# Editing a minibinder against the thioesterase YbgC

The binder covers a patch of the bacterial acyl-CoA thioester hydrolase YbgC made of an exposed β-strand, a nearby helix and the loops around them. The structures and outcomes described here all come from computation, and none has been measured in an experiment.

Target sequence: MESNFTKVRVIYADTDAMGIVYHTNYIRWFELGRNELMRQMGLAYVDLEKLGLLLPLTRVACHYLAPAKYDHLVIIETSFDYIKRASMKFNSRIWDENRSKLLVEGYTIHACTSMEGKIRRMPKLLLELAEKYHINKGESYD

Starting binder, 71 residues: MIIEFAFSPRNLRRAKRVYRRLARRFGLDEPDSGVRARLEPDGTVVLAIRQELYDEAALQEIYASLARAAQ

The two are predicted to dock like this:
């Protein structure tokens, strides 16, 4: 199972007036981790766009276990859960800098669509990645 | 678009009180609110929210209240 680990420092802009990290910031950190994992695997989102495909987000789940705090380092851990015919799921975790305390865990689910938002089949290159790394694919229809 | 906020409160009465306050302010109990609450077997409370029905300030207030209740 391949995972990406990306380090980020929490800055004032990340927090609200109460010192709590904005929920949108965790969603942005999940995206950063997905982008870095895809880059790590030799995939670029621009290659999907060349095929006329997008991976819009359909669900985000965030389980907040402990707060992230200003000027602390956090570690964003991202891995693939599944890559199916028309959808895929990433698992995401956010740790303190030593990866000893889990702050947030969750996932994102994505549809594969045309530029116009119509559901499309996952491209062969992603399905081949799932085979190479034993990522759960569900049942194949080809 | 569904956003799920989940928390595992040490005090379920406190979590329910916070939820009721938010529900009154934002109409979260209304049939068309786009919010569903569930209680997991391990005591985790989950809110599944249709994001498009709420602005960012409302979502942040809901999240922050739940985050505080989890402490």
């Amino acid at each position: 199972m391949e995972s990406n680990f990306t380090k980020v420092r929490v800055i004032y802009a990340d927090t609200d007036a109460m010192g709590i990290v904005y929920h949108t910031n965790y969603i942005r950190w999940f995206e950063l981790g997905r982008n870095e994992l895809m880059r790590q695997m030799g995939l670029a989102y621009v290659d999907l766009e060349k095929l006329g495909l997008l991976l819009p987000l359909t669900r985000v789940a965030c389980h907040y276990l402990a707060p992230a705090k200003y000027d602390h380092l956090v570690i964003i851990e991202t891995s693939f859960d599944y890559i199916k015919r028309a959808s895929m799921k990433f698992n995401s975790r956010i740790w303190d800098e030593n990866r000893s305390k889990l702050l947030v865990e969750g996932y994102t689910i994505h549809a594969c669509t045309s530029m116009e938002g119509k559901i499309r089949r996952m491209p062969k290159l992603l399905l081949e990645l799932a085979e190479k790394y034993h990522i759960n694919k569900g049942e194949s229809y080809d | 678009m569904i956003i799920e906020f989940a928390f595992s409160p040490r005090n379920l009465r406190r979590a329910k009180r916070v939820y009721r306050r938010l529900a009154r302010r934002f109409g979260l109990d209304e049939p068309d609110s786009g919010v569903r609450a569930r209680l997991e077997p391990d005591g985790t409370v989950v809110l599944a929210i249709r994001q498009e029905l709420y602005d960012e300030a409302a979502l942040q207030e809901i999240y922050a209240s739940l985050a505080r209740a989890a402490q």

At the start, the binder's first strand pairs with the target's strand from T58 to Y64, while its second helix lies against the target around I20 to Y26. Each round edits the binder and compares the variant with the working design, the best one so far.

## Round 1: S8T

What happens when serine becomes threonine in the loop after the binder's first strand?

Result: Computed binding goes up, and S8T enters the working design. Both side chains hydrogen-bond to target H63, so the contacts do not explain the gain. Threonine's extra methyl group may steady the loop.

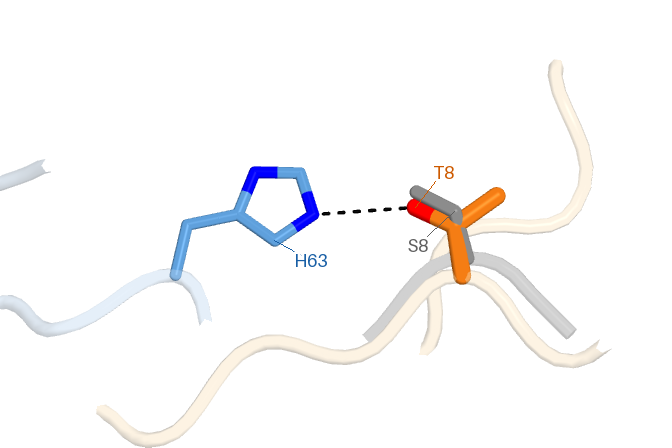
S8T beside target H63, with the old side chain in gray, the new one in orange and target residues in blue. Dashes in these pictures mark polar contacts in a single prediction; the description keeps to bonds found in a majority of the models.

## Round 2: A6V

How does valine compare with alanine in the first strand?

Result: The variant underperforms in silico. Binder A6 makes backbone hydrogen bonds with target C62 and Y64 and rests against H63. With valine, the complex has no reliable predicted arrangement, perhaps because a branched side chain crowds the paired strands.

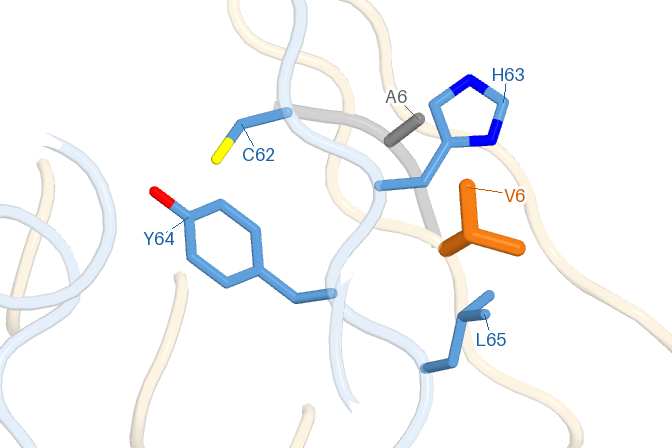
A6V with target C62, H63, Y64 and L65.

## Round 3: E4I

What if the glutamate in that strand becomes isoleucine?

Result: The predicted effect is strongly negative. Binder E4 forms a salt bridge with target R59, lies against A61 and makes backbone hydrogen bonds with V60 and C62. Isoleucine suits strands but cannot pair with arginine's charge, which may be why the binder can no longer be placed with confidence.

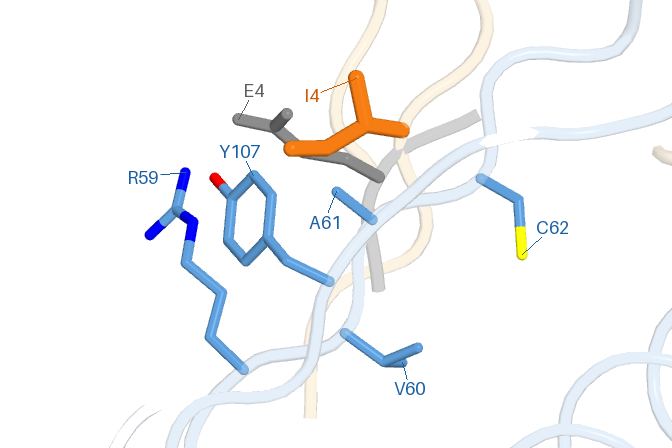
E4I, laid onto the earlier design's pose, with target R59, V60, A61 and C62.

## Round 4: E4M and Q60H

How does methionine in the strand combine with histidine in the second helix?

Result: Computed binding goes down. Methionine removes the charge facing target R59. Histidine replaces binder Q60, which hydrogen-bonds to target D16 and H23 and leans on Y22. The variant's position is uncertain, and either edit could be responsible.

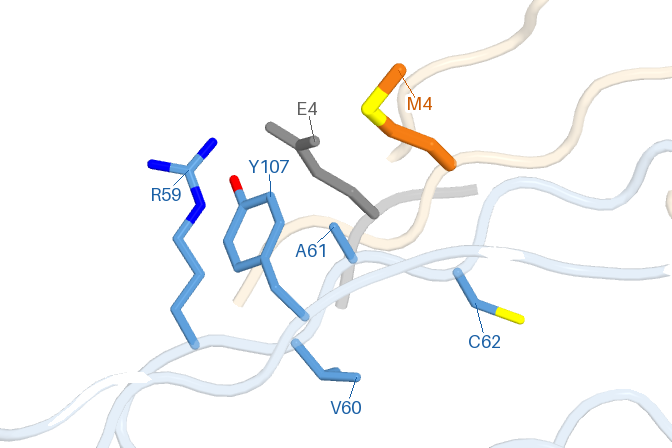
E4M with target R59, V60, A61 and C62.

## Round 5: M1R and R68F

What follows from arginine at the binder's start and phenylalanine late in its second helix?

Result: This pair underperforms in silico. Binder M1 lies along target L57 to V60, and binder R68 touches target I20. No dependable complex emerges after the edits. A positive charge near target R59 could be unwelcome, but the two effects cannot be separated.

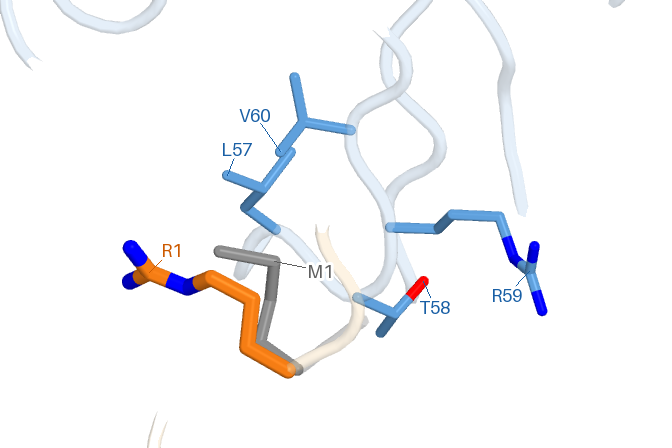
M1R with target L57, T58, R59 and V60.

## Round 6: E4A

What does a small side chain do at binder position 4?

Result: Computed binding falls sharply, and the binder's placement becomes unclear. Alanine is unlikely to crowd anything, so losing the salt bridge to target R59 is a more plausible cause than bulk.

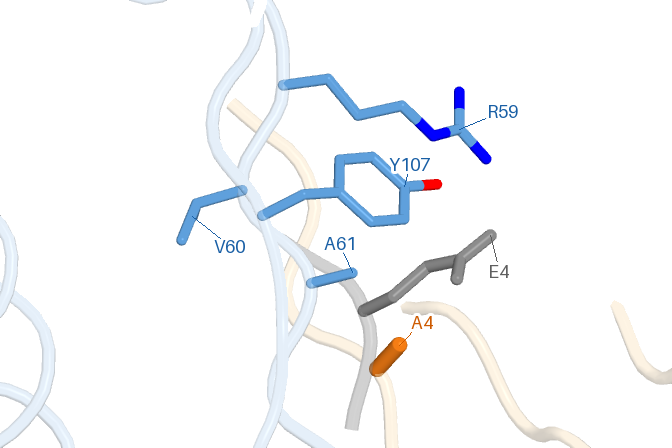
E4A, laid onto the earlier design's pose, with target R59, V60 and A61.

## Round 7: I3L and Q60P

How do leucine in the first strand and proline in the second helix fare together?

Result: The predicted effect is strongly negative, with no trustworthy model of the complex. Binder I3 sits against target V60, and leucine changes its shape. Proline removes the hydrogen-bonding side chain of binder Q60 and tends to disrupt helices. That makes it the likelier cause, though neither edit is tested alone.

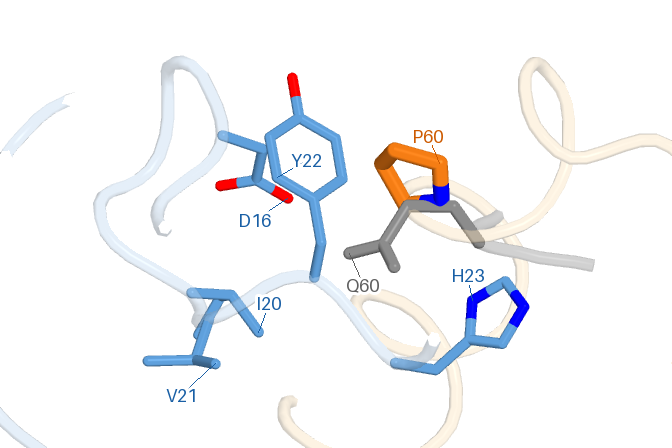
Q60P, laid onto the earlier design's pose, with target D16, Y22 and H23.

## Round 8: Q60E and Y63F

What happens when the second helix gains a negative charge and loses a hydroxyl group?

Result: The variant outperforms the working design in silico, and both edits are carried forward. Like glutamine, binder E60 touches target Y22 and hydrogen-bonds to the side chain and backbone of H23. However, the hydrogen bond to target D16 gives way to a close approach of like charges.

Binder F63 keeps tyrosine's contacts with target H23 and Y26 but loses the one with Y64. These changes do not readily explain the gain, and neither edit can be credited alone.

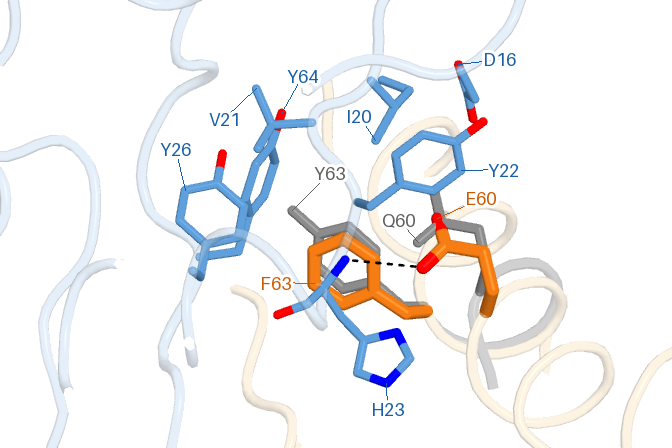
Q60E and Y63F with target D16, Y22, H23, Y26 and Y64.

## Round 9: L59S

How does serine compare with leucine in the second helix?

Result: Computed binding drops steeply, and the complex is no longer confidently modelled. Binder L59 only grazes target H23, too little contact to explain such a loss. Leucine may instead support the binder's own fold.

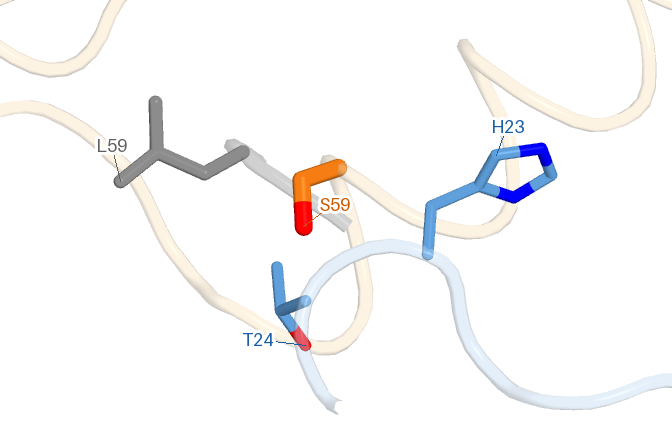
L59S with target H23 and T24.

## Round 10: E4L and R68E

What if leucine enters the strand while a charge is reversed in the second helix?

Result: The pair underperforms badly in silico and has no clear position on the target. Binder R68 merely brushes target M18 and I20, whereas binder E4 supplies the salt bridge to R59. The earlier single edits point toward E4L, although R68E may contribute.

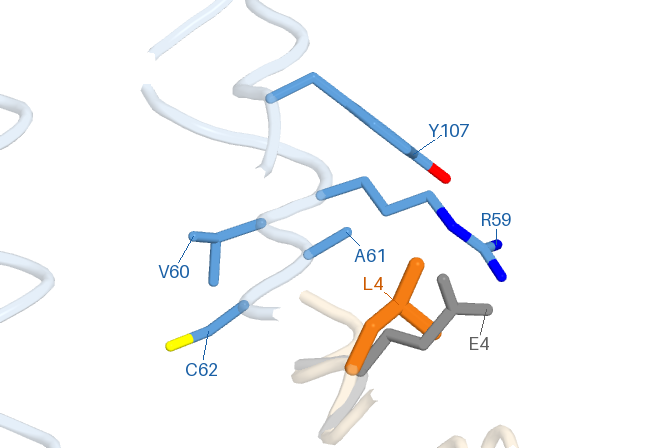
E4L, laid onto the earlier design's pose, with target R59, V60, A61 and C62.

## Round 11: E60F

What does an aromatic ring do at binder position 60?

Result: The predicted effect is large and negative. Phenylalanine still touches target Y22 and removes the like-charge pairing with D16, but both hydrogen bonds to H23 disappear. Elsewhere, binder F5 gains contact with target C62, and binder M1 loses target R59. The hydrogen bonds appear to matter more than relief from charge repulsion.

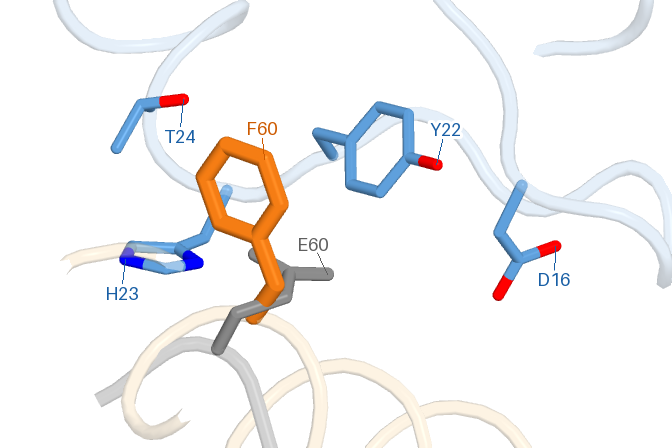
E60F with target D16, Y22, H23 and T24.

## Round 12: E56G

How does the second helix respond to glycine in place of a glutamate?

Result: Computed binding goes down. Binder E56 lightly touches target H23 and T24, and glycine keeps only the faint T24 contact. Binder M1 also loses touch with target R59. These are small differences, so glycine's tendency to loosen a helix may be part of the cost.

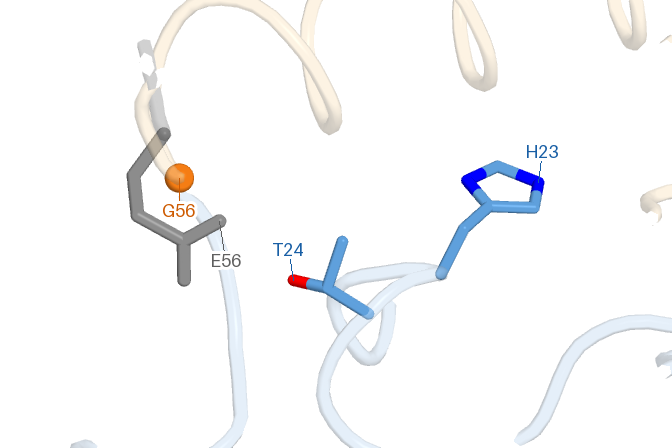
E56G with target H23 and T24.

## Round 13: A6S

What if the alanine in the first strand gains a hydroxyl group?

Result: The predicted effect is positive, and A6S joins the working design. Serine keeps the backbone bonds with target C62 and Y64 and hydrogen-bonds to H63, while binder T8 loses its own bond to that histidine. Compared with the valine tried earlier, serine seems to offer a polar partner without much added bulk.

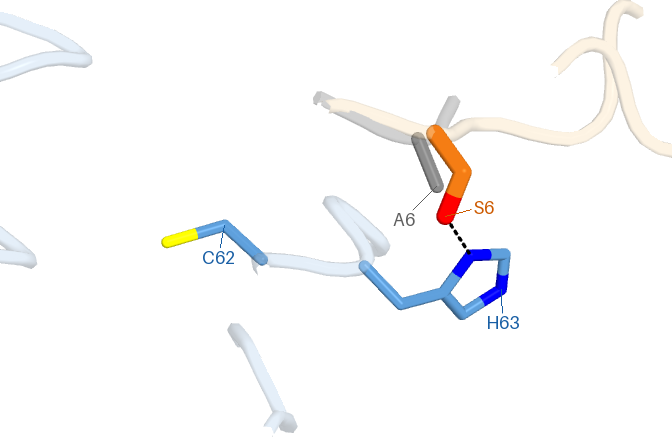
A6S with target C62 and H63.

## Round 14: E4Q

How does glutamate's neutral counterpart behave at binder position 4?

Result: It underperforms in silico. Glutamine preserves the backbone bonds with target V60 and C62 and the contact with A61, but the salt bridge to R59 becomes an ordinary hydrogen bond. The loss is milder than with alanine or isoleucine, suggesting that hydrogen bonding helps and the charge adds more.

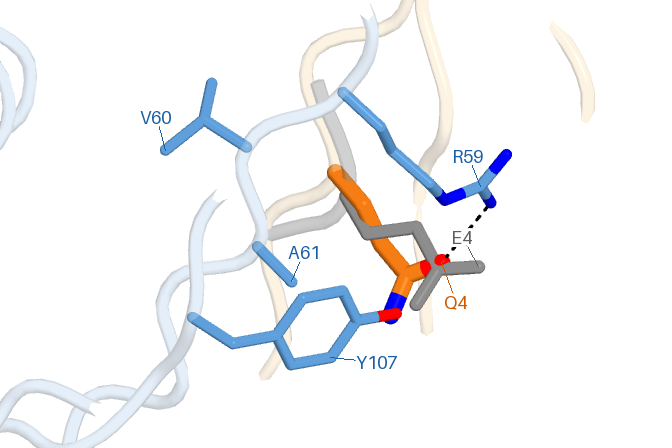
E4Q with target R59, V60 and A61.

## Round 15: L59Y

What happens with tyrosine at binder position 59?

Result: Computed binding goes down a long way. Leucine just reaches target T24, while tyrosine makes no consistent target contact. The first strand's contacts shift too: binder F5 gains target I27, binder I3 loses it, and binder M1 loses target V60. Since serine also fares poorly, leucine's size and shape may help position the helix against the strand.

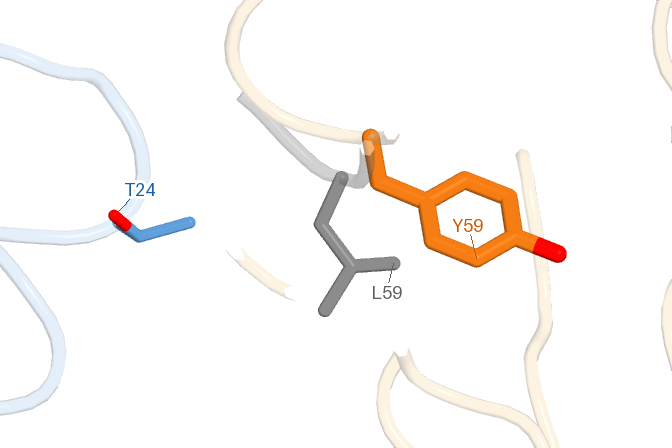
L59Y with target T24.

## Round 16: E4W and F63Y

How does tryptophan in the strand combine with a return to tyrosine in the helix?

Result: The predicted effect is strongly negative, and the binding arrangement is uncertain. Tryptophan removes the salt bridge to target R59. Tyrosine adds a hydroxyl to binder F63, which now rests on target H23 and T24. Earlier designs tolerate that tyrosine, so E4W is the likelier cause, though it is not isolated.

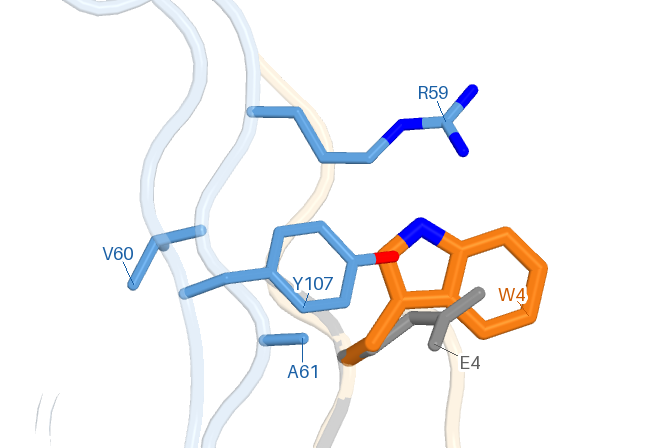
E4W, laid onto the earlier design's pose, with target R59, V60 and A61.

## The final design

The best design overall carries A6S, S8T, Q60E and Y63F. It far outperforms the starting binder in silico, and its interface is predicted with confidence.

Final sequence: MIIEFSFTPRNLRRAKRVYRRLARRFGLDEPDSGVRARLEPDGTVVLAIRQELYDEAALEEIFASLARAAQ

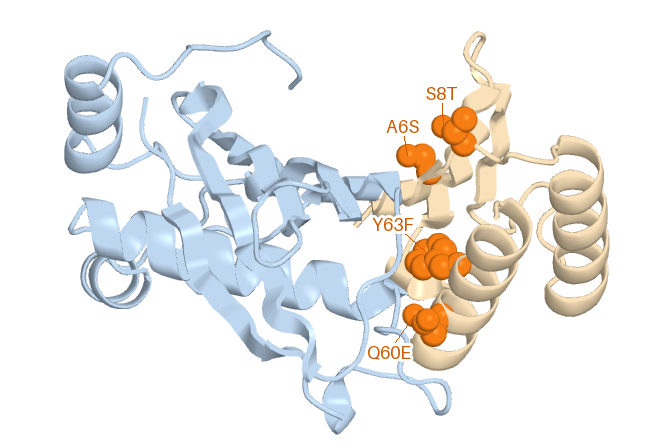
The final complex, with the target in pale blue, the binder in pale orange and side chains that differ from the start as orange spheres.

## What this target wants from a binder

The predictions favor a strand whose backbone at binder positions 2, 4 and 6 pairs with target T58, V60, C62 and Y64. Position 4 does best with glutamate facing target R59, and position 6 with a small hydroxyl-bearing serine beside H63. Threonine is preferred to serine at position 8, although its bond to H63 does not persist. Hydrophobic binder residues M1, I2, I3 and F5 supply the packing along this strand.

On the helix, the predictions favor a hydrogen-bond acceptor at binder position 60. In the final model, E60 bonds to the side chains and backbones of target H23 and T24. Binder F63 rests on those same residues, and A67 meets target H23 and Y64. The gain from E60 and F63 is seen only for the pair.

The models argue against removing the charge at binder position 4, placing valine at 6 or phenylalanine at 60, and putting glycine, or probably proline, in the second helix. They also favor keeping binder L59, which makes little contact with the target yet is costly to replace with either serine or tyrosine.